The target was a discoidin domain-containing protein from Subdoligranulum. Its site consisted of a largely hydrophobic strand surface bordered by loops, including a stretch near the N-terminus.

Target sequence: MGLMSVGGTGGGQYKNLVPPLTSTSQNGYKVTASSYRYTENDVVKAFDGETDNAAWGIGSDYTDRIFVNSSNTNQSITVELPQAKEVRMVVILYTSPARQGVGRAASISVSGSNDGSRYTPLDGAAATTGVFMRSKGDTTKYKYYKIDMTRESEFIGIIELMLLGK

Starting nanobody: QVQLQESGGGVVGPGGSLRLACAFSGRSFSGFLTAWFRQTPGEERDFVAAIIWGSGYTSYGDFVEGRFTITRDNAKNTVNLQMNFLKPEDTADYYCAALGLGPGLGNELYWGQGTQVTVSS

A model of the two together, with the target as the first chain:
């Protein structure tokens, strides 16, 4: 009999700490973006749980199912949790654009805060521009997490942003 | 519910190739992000590659440098990692992990037991 889907000893047990959202402020969760292109591309689209083929922009220039930031702008996304949690990994699923100018971040960094103002960089590293891995020894629980992204294209397009932890 | 089993590890000389497989049991890969991680003694797990089953979208760790390819096999219900031009630095335990995406998929990260890759002359 298989156990519950908990991970092995080396990786620990992680889950997505942000449930699917239908608004930017919901049940003690708050998500904020420093910019967005159109109303239908606002930050909630990075947290709505939509990852099927239609969310990848197939068949349209800019689907109303993904987050897209403002033109030629670096991007910050902040997640407030209902209580402080230990985020261990951040995963960002970028769009594979149907047209030029929408792409992934060139770099990411992640920081945490318990007052929403002063942020401490997480000890860790971005294994890719879509995966940040926190160092094992850095276990501080934060109520707010900020993901800063630099651009390499005109726009950054995000299908889903996930905070994995315990 | 979801169980992952890695295979394909072994010993190979520098410049050689190996193909790792991650088999799902309990349910299909549909709706999952599947990833490979690796770990050397005393270090944290490092990201190798990921694929989203539905779209086929892939992402790779920077150290991969085009040498590895992650693919899916619908008929075998596996996610595979083709590893070419292997270097001694690639020596590690390789772990498959899976994350359910979207409603009803648990939102938990599942891990396999790992398969050892050793690159030595």
């Amino acid at each position: 009999m298989g156990l519950m889907s908990v991970g092995g000893t080396g990786g620990g047990q992680y889950k997505n700490l942000v449930p699917p959202l239908t608004s930017t402020s919901q049940n003690g969760y708050k998500v904020t973006a420093s910019s967005y292109r159109y109303t239908e591309n606002d930050v909630v689209k990075a947290f709505d749980g939509e990852t099927d083929n239609a969310a990848w922009g197939i068949g349209s220039d800019y689907t109303d199912r993904i987050f897209v930031n403002s033109s030629n702008t670096n991007q910050s996304i902040t997640v407030e949790l209902p209580q402080a949690k230990e985020v261990r990994m951040v995963v960002i699923l970028y769009t594979s654009p149907a047209r030029q100018g929408v792409g992934r971040a060139a770099s990411i960094s992640v920081s945490g805060s318990n007052d929403g103002s002063r942020y401490t960089p997480l000890d860790g590293a971005a294994a890719t521009t879509g995966v940040f891995m926190r160092s094992k020894g850095d276990t501080t629980k934060y109520k707010y997490y900020k993901i800063d992204m630099t651009r390499e294209s005109e726009f950054i397009g995000i299908i889903e942003l996930m905070l994995l932890g315990k | 519910q979801v169980q992952l089993q890695e295979s394909g590890g072994g010993v190979v000389g520098p410049g050689g190739s190996l193909r790792l497989a991650c088999a799902f049991s309990g349910r299909s890969f549909s709706g999952f992000l599947t990833a490979w991680f690796r770990q050397t003694p005393g270090e944290e797990r490092d990201f190798v590659a990921a694929i989203i089953w539905g779209s086929g979208y892939t992402s790779y760790g920077d150290f991969v440098e085009g040498r590895f390819t992650i693919t899916r096999d619908n008929a075998k219900n596996t996610v595979n990692l083709q590893m070419n031009f292997l270097k001694p630095e690639d020596t590690a335990d390789y772990y498959c992990a899976a994350l359910g995406l979207g409603p009803g998929l648990g939102n938990e990260l599942y891990w396999g037991q790992g398969t050892q890759v050793t690159v030595s002359s």

All structures and outcomes were computed, by comparing predicted interfaces, and none was measured. Residues were numbered sequentially along each chain, without an antibody numbering scheme.

At the start, the binder's framework residues Phe37 and Phe47 lay on the target's strands, while CDR2 met target Leu93, Thr95 and Ser96. CDR3 covered target Met162 and paired its backbone with Tyr14 and Asn16.

Trial 1. Note: Y57L, S59G and E108M were expected to weaken the complex. Binder Tyr57 had rested against target Thr95 and Ser96, whereas Ser59 and Glu108 had only grazed the target. The variant could not be placed reliably, so the loss could not be traced to any one substitution. The starting design was kept.

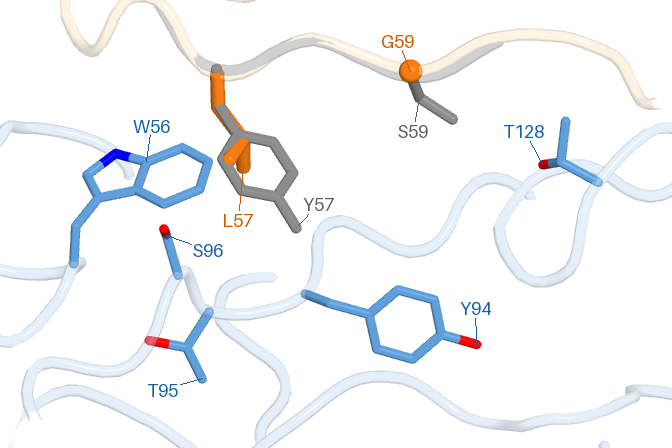
Y57L and S59G laid onto the earlier pose, with old side chains gray, new ones orange and target residues, including Thr95, Ser96 and Thr128, blue. Dashes in these pictures mark polar contacts in a single prediction; the text follows the consensus of the predictions, so the two can differ.

Trial 2. Tried S55H, S59G and L109Y; predicted binding dropped sharply. Binder Leu109 had lain against target Tyr14, their backbones hydrogen-bonded, while Ser55 and Ser59 were peripheral. A bulkier tyrosine may have disturbed that pairing, but no dependable pose emerged to show it. The starting design stayed.

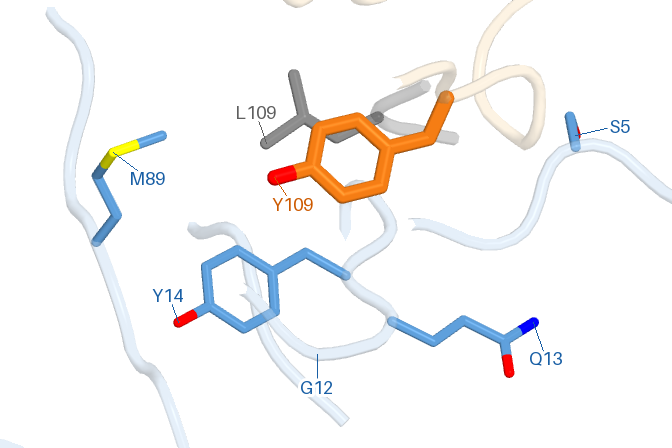
L109Y laid onto the earlier pose, near target Gln13, Tyr14 and Met89.

Trial 3 turned to G54S, Y57R and G100D. They helped predicted binding and were carried forward. Binder Arg57 only brushed target Asn53, Ser96 and Ile159, and neither Ser54 nor Asp100 held a lasting contact. The pose shifted, however, adding hydrogen bonds from binder Leu101, Asn107 and Leu109 to target Thr51, Asn16 and Gln13, respectively. The benefit may therefore have come indirectly, through a better seated CDR3.

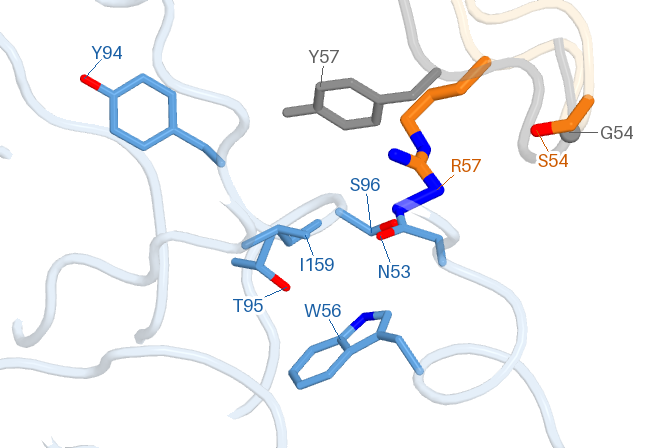
Y57R and G54S near target Asn53, Trp56, Ser96 and Ile159.

Trial 4. Predicted affinity after L33F, N107Y and Y110R stood below that of the best design so far. Binder Phe33 reached target Met89 and Val131. Binder Tyr107 spread onto target Gly49, Thr51 and Met162, keeping the backbone pairing with Asn16 but losing the asparagine's additional hydrogen bond. Binder Arg110 gave up the tyrosine's contact with target Gly11 and Gly12, and in the shifted pose Leu109 lost its bond to target Gln13. The added packing apparently did not repay a looser hold on this loop, and the set was dropped.

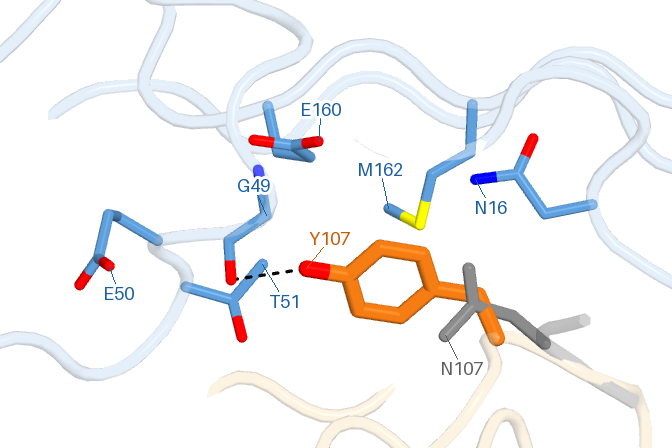
N107Y among target Asn16, Gly49, Thr51 and Met162.

Trial 5. The computed outcome of L99G, N107L and L109F was a large loss of binding, and none was kept. Binder Leu99 had covered a hydrophobic patch formed by target Val91, Met162 and Leu164. Glycine offered no side chain to bury there, leucine at 107 lacked an amide for target Asn16, and phenylalanine at 109 added bulk beside target Tyr14. With no trustworthy pose, each remained a possible cause.

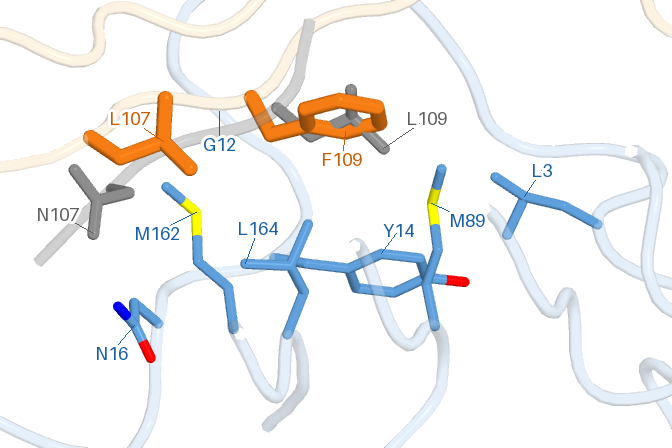
N107L and L109F laid onto the earlier pose, near target Tyr14, Asn16 and Met162.

Trial 6. G102D and Y110F probably left the binder holding more tightly, as modelled, and both were adopted. Binder Phe110 lay on target Gly11 and Gly12 just as tyrosine had, and Asp102 made no persistent contact. As the pose moved, binder Pro103 settled against target Pro20 and Gly49, and Gly106 took over from Asn107 in backbone pairing with target Asn16. Replacing a flexible glycine may have favored this loop shape, though G102D was not tested alone.

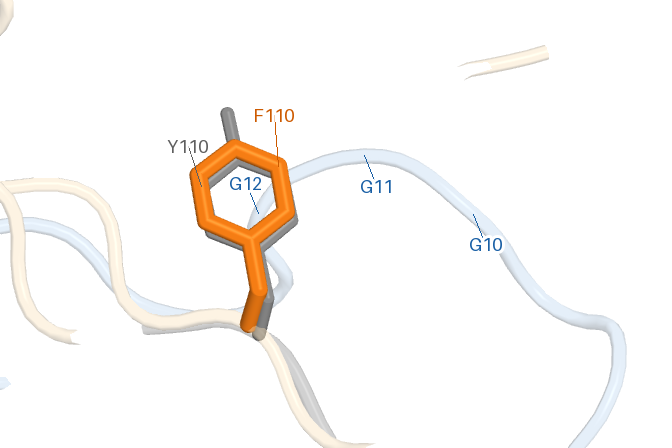
Y110F beside target Gly10, Gly11 and Gly12.

Trial 7. Note: L33Y and F110Y were expected to strengthen the complex. In CDR1, Leu33 had scarcely reached target Leu93, whereas the larger Tyr33 rested on both Val91 and Leu93, a reasonable match of ring to aliphatic surface. The restored Tyr110 only skimmed target Gly10. Binder Phe47 and Ile52 gained packing on the strands, while Leu101 lost its hydrogen bond to target Thr51. The pair went forward with the credit unresolved.

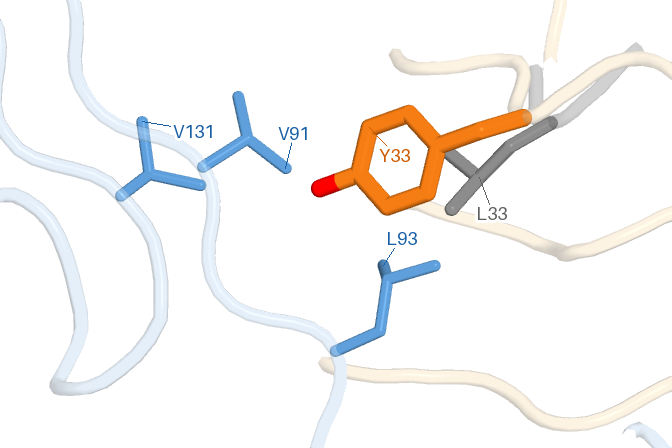
L33Y beside target Val91, Leu93 and Val131.

Trial 8. Tried F29V, T34M and E108V; modelled binding rose, and all were retained. Binder positions 29 and 34 had no stable contact before or after, and Val108, like the glutamate, only grazed the target's N-terminal loop. In the framework, Glu44 gained a salt bridge with target Arg88, and Asp62 a backbone hydrogen bond with target Ala127. The substituted residues' own contacts did not explain the gain.

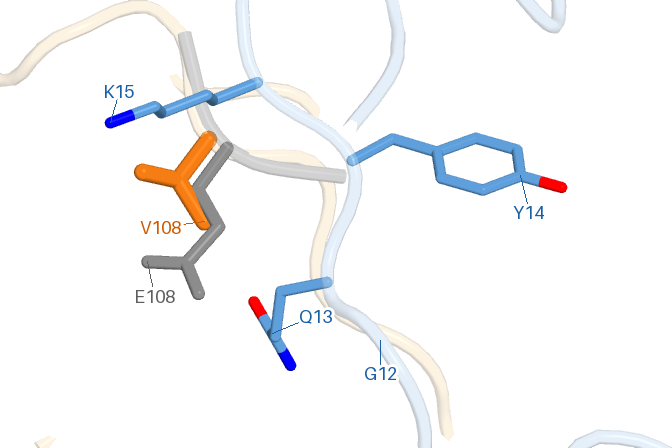
E108V near target Gln13, Tyr14 and Lys15.

Trial 9 concerned R57N and L101W. They badly hurt predicted binding and were discarded. In the best design so far, Arg57 had come to hydrogen-bond with the backbone of target Tyr94 and Thr95 and to lean on Ser96. The shorter asparagine kept none of this. Binder Trp101 met target Pro20, while Pro103 lost both Pro20 and Gly49 as the pose shifted. Lost reach at 57 and crowding at 101 were both plausible reasons.

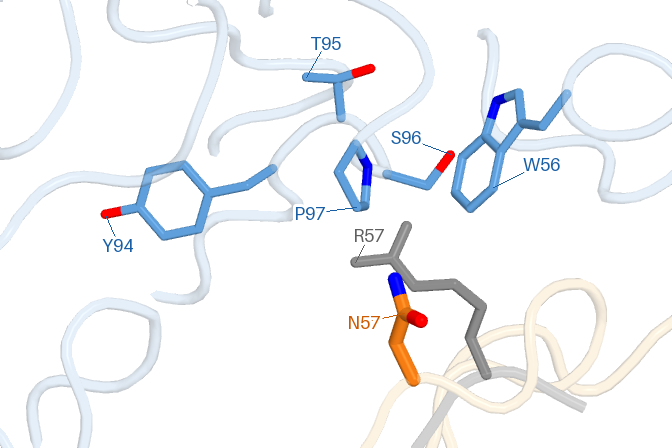
R57N near target Tyr94, Thr95 and Ser96.

Trial 10. Expected affinity after L101T and N107Y stood far below that of the best design so far, which was kept. Binder Leu101 had made only glancing contacts, but Asn107 had been holding target Asn16, once again with backbone pairing, and resting on Met162. No credible pose was found. As in trial 4, removing the amide may have been costly, although the threonine could also have contributed.

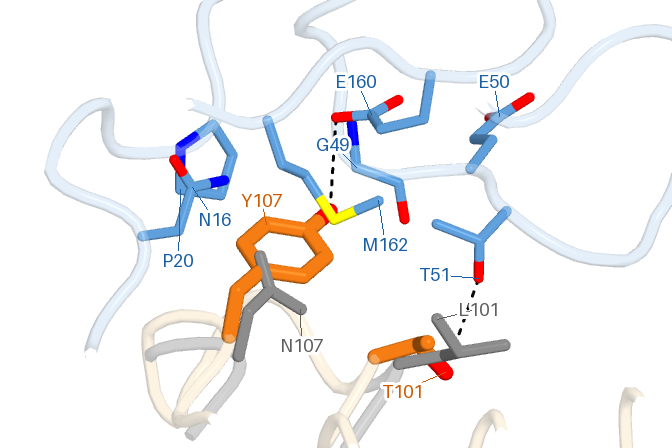
N107Y and L101T near target Asn16, Gly49, Thr51 and Met162.

Trial 11. The predicted outcome of V108A and Y110Q was a large loss of binding. Locally little changed: binder Ala108 sat against target Lys15, and Gln110 brushed target Gln13 as tyrosine had. Nearby, though, binder Gly106 lost its backbone bond to target Asn16, and Asn107 lost a hydrogen bond and packing there. This suggested that lightly contacting residues helped shape CDR3 for its neighbours. Neither substitution was kept.

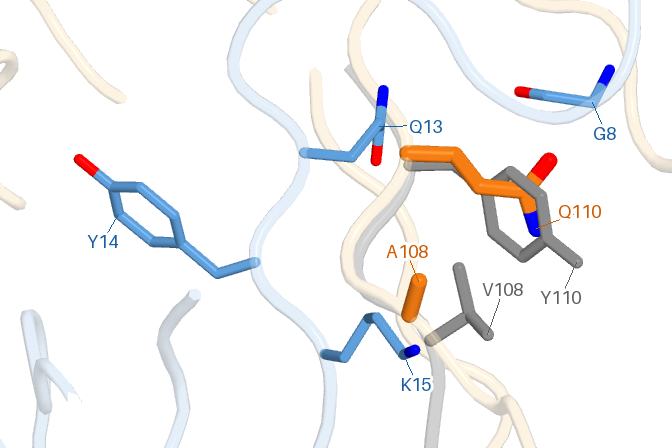
V108A and Y110Q beside target Gln13, Tyr14 and Lys15.

Trial 12. By prediction, Y33L and G104S probably left the binder holding about as tightly. Binder Leu33 fell back to a faint touch on target Leu93, Ser104 found no regular partner, and the shifted pose lacked the salt bridge to target Arg88. The tyrosine's packing thus seemed dispensable, unless the serine compensated. The best design so far stayed unchanged.

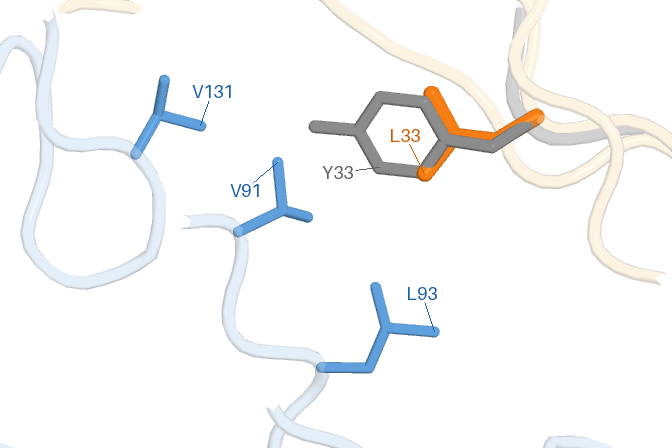
Y33L near target Val91, Leu93 and Val131.

Trial 13. Note: L99M, P103Q and L109Y were expected to weaken the complex greatly. Each replaced a seated CDR3 residue: Leu99 on target Met162 and Leu164, Pro103 on target Pro20 and Gly49, and Leu109 on target Tyr14. Methionine preserved hydrophobicity but not branching, and glutamine gave up proline's rigidity. The variant's placement was too uncertain to separate these effects, and it was set aside.

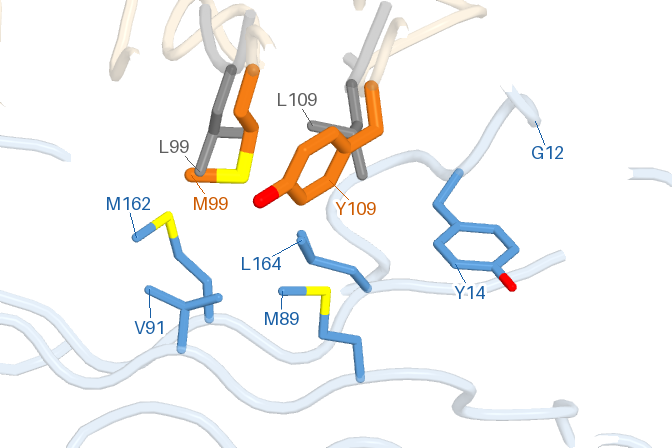
L109Y and L99M near target Tyr14, Met162 and Leu164.

Trial 14. Tried Y33L, L99F and Y110R; computed binding fell steeply, with no reliable pose, and the set was rejected. Since Y33L had been tolerated in trial 12, suspicion fell on the others. Phenylalanine may have fitted poorly where binder Leu99 met target Met162 and Leu164, and Arg110 had already appeared in a weaker variant.

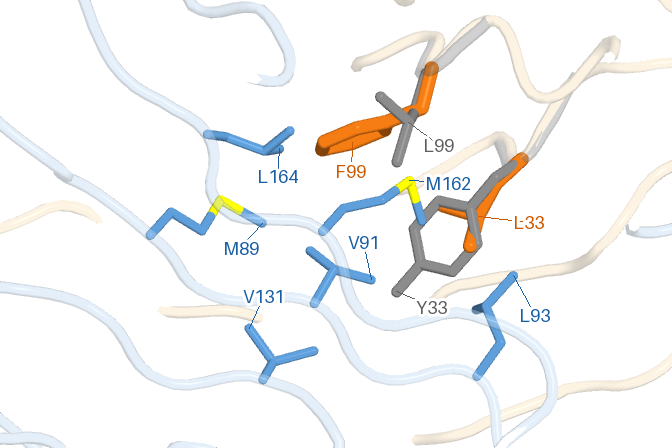
L99F and Y33L laid onto the earlier pose, near target Val91, Leu93, Met162 and Leu164.

Trial 15 brought L99A and G106N. They severely hurt predicted binding and were not adopted. Alanine was probably too short to cover target Met162 and Leu164, and binder Gly106 may have needed its backbone freedom to pair with target Asn16. Both readings were inferences, as the binding mode was unresolved.

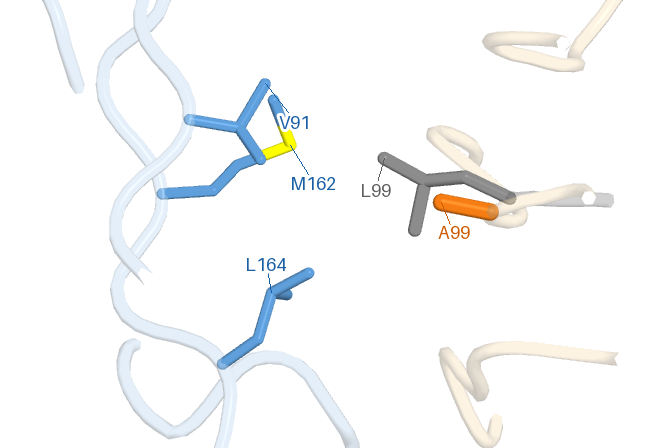
L99A beside target Val91, Met162 and Leu164.

The overall best was the design from trial 8, predicted to bind far better than the start and with a confidently modelled interface. It carried F29V, L33Y, T34M, G54S, Y57R, G100D, G102D and E108V.

Final sequence: QVQLQESGGGVVGPGGSLRLACAFSGRSVSGFYMAWFRQTPGEERDFVAAIIWSSGRTSYGDFVEGRFTITRDNAKNTVNLQMNFLKPEDTADYYCAALDLDPGLGNVLYWGQGTQVTVSS

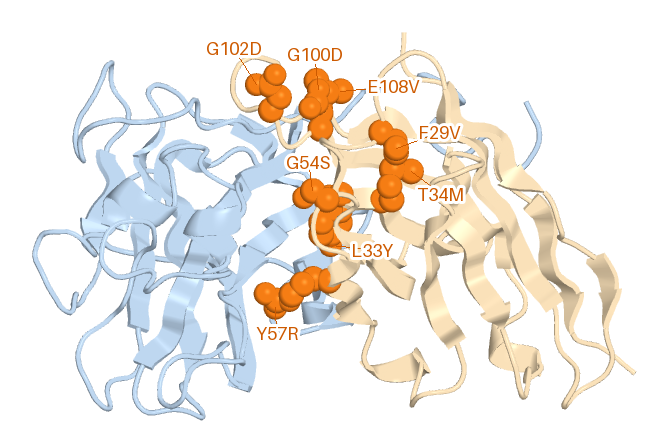
The whole final complex, with the target pale blue, the binder pale orange and side chains that differ from the start as orange spheres.

The predictions favored a CDR3 that followed the target's N-terminal loop backbone to backbone, with Gly106 and Asn107 at target Asn16 and Leu109 at target Tyr14. They also favored a medium, branched leucine at binder 99 over target Met162 and Leu164, and proline at 103 against target Pro20 and Gly49. Binder aromatics Phe37, Phe47 and, less critically, Tyr33 covered the hydrophobic strands. Around them, the long Arg57 reached the backbone of target Tyr94 and Thr95, and acidic Glu44 paired with target Arg88. Aspartates at binder 100 and 102, valine at 108 and an aromatic at 110 accompanied gains, perhaps by shaping the loop.

The predictions disfavored variants that replaced binder Leu99, Leu101, Pro103, Gly106 or Asn107, put an aromatic at 109, shortened residue 57 or removed the ring at 110. Because every substitution came with others, these preferences were firmest where they recurred, notably at 99, 107, 109 and 110.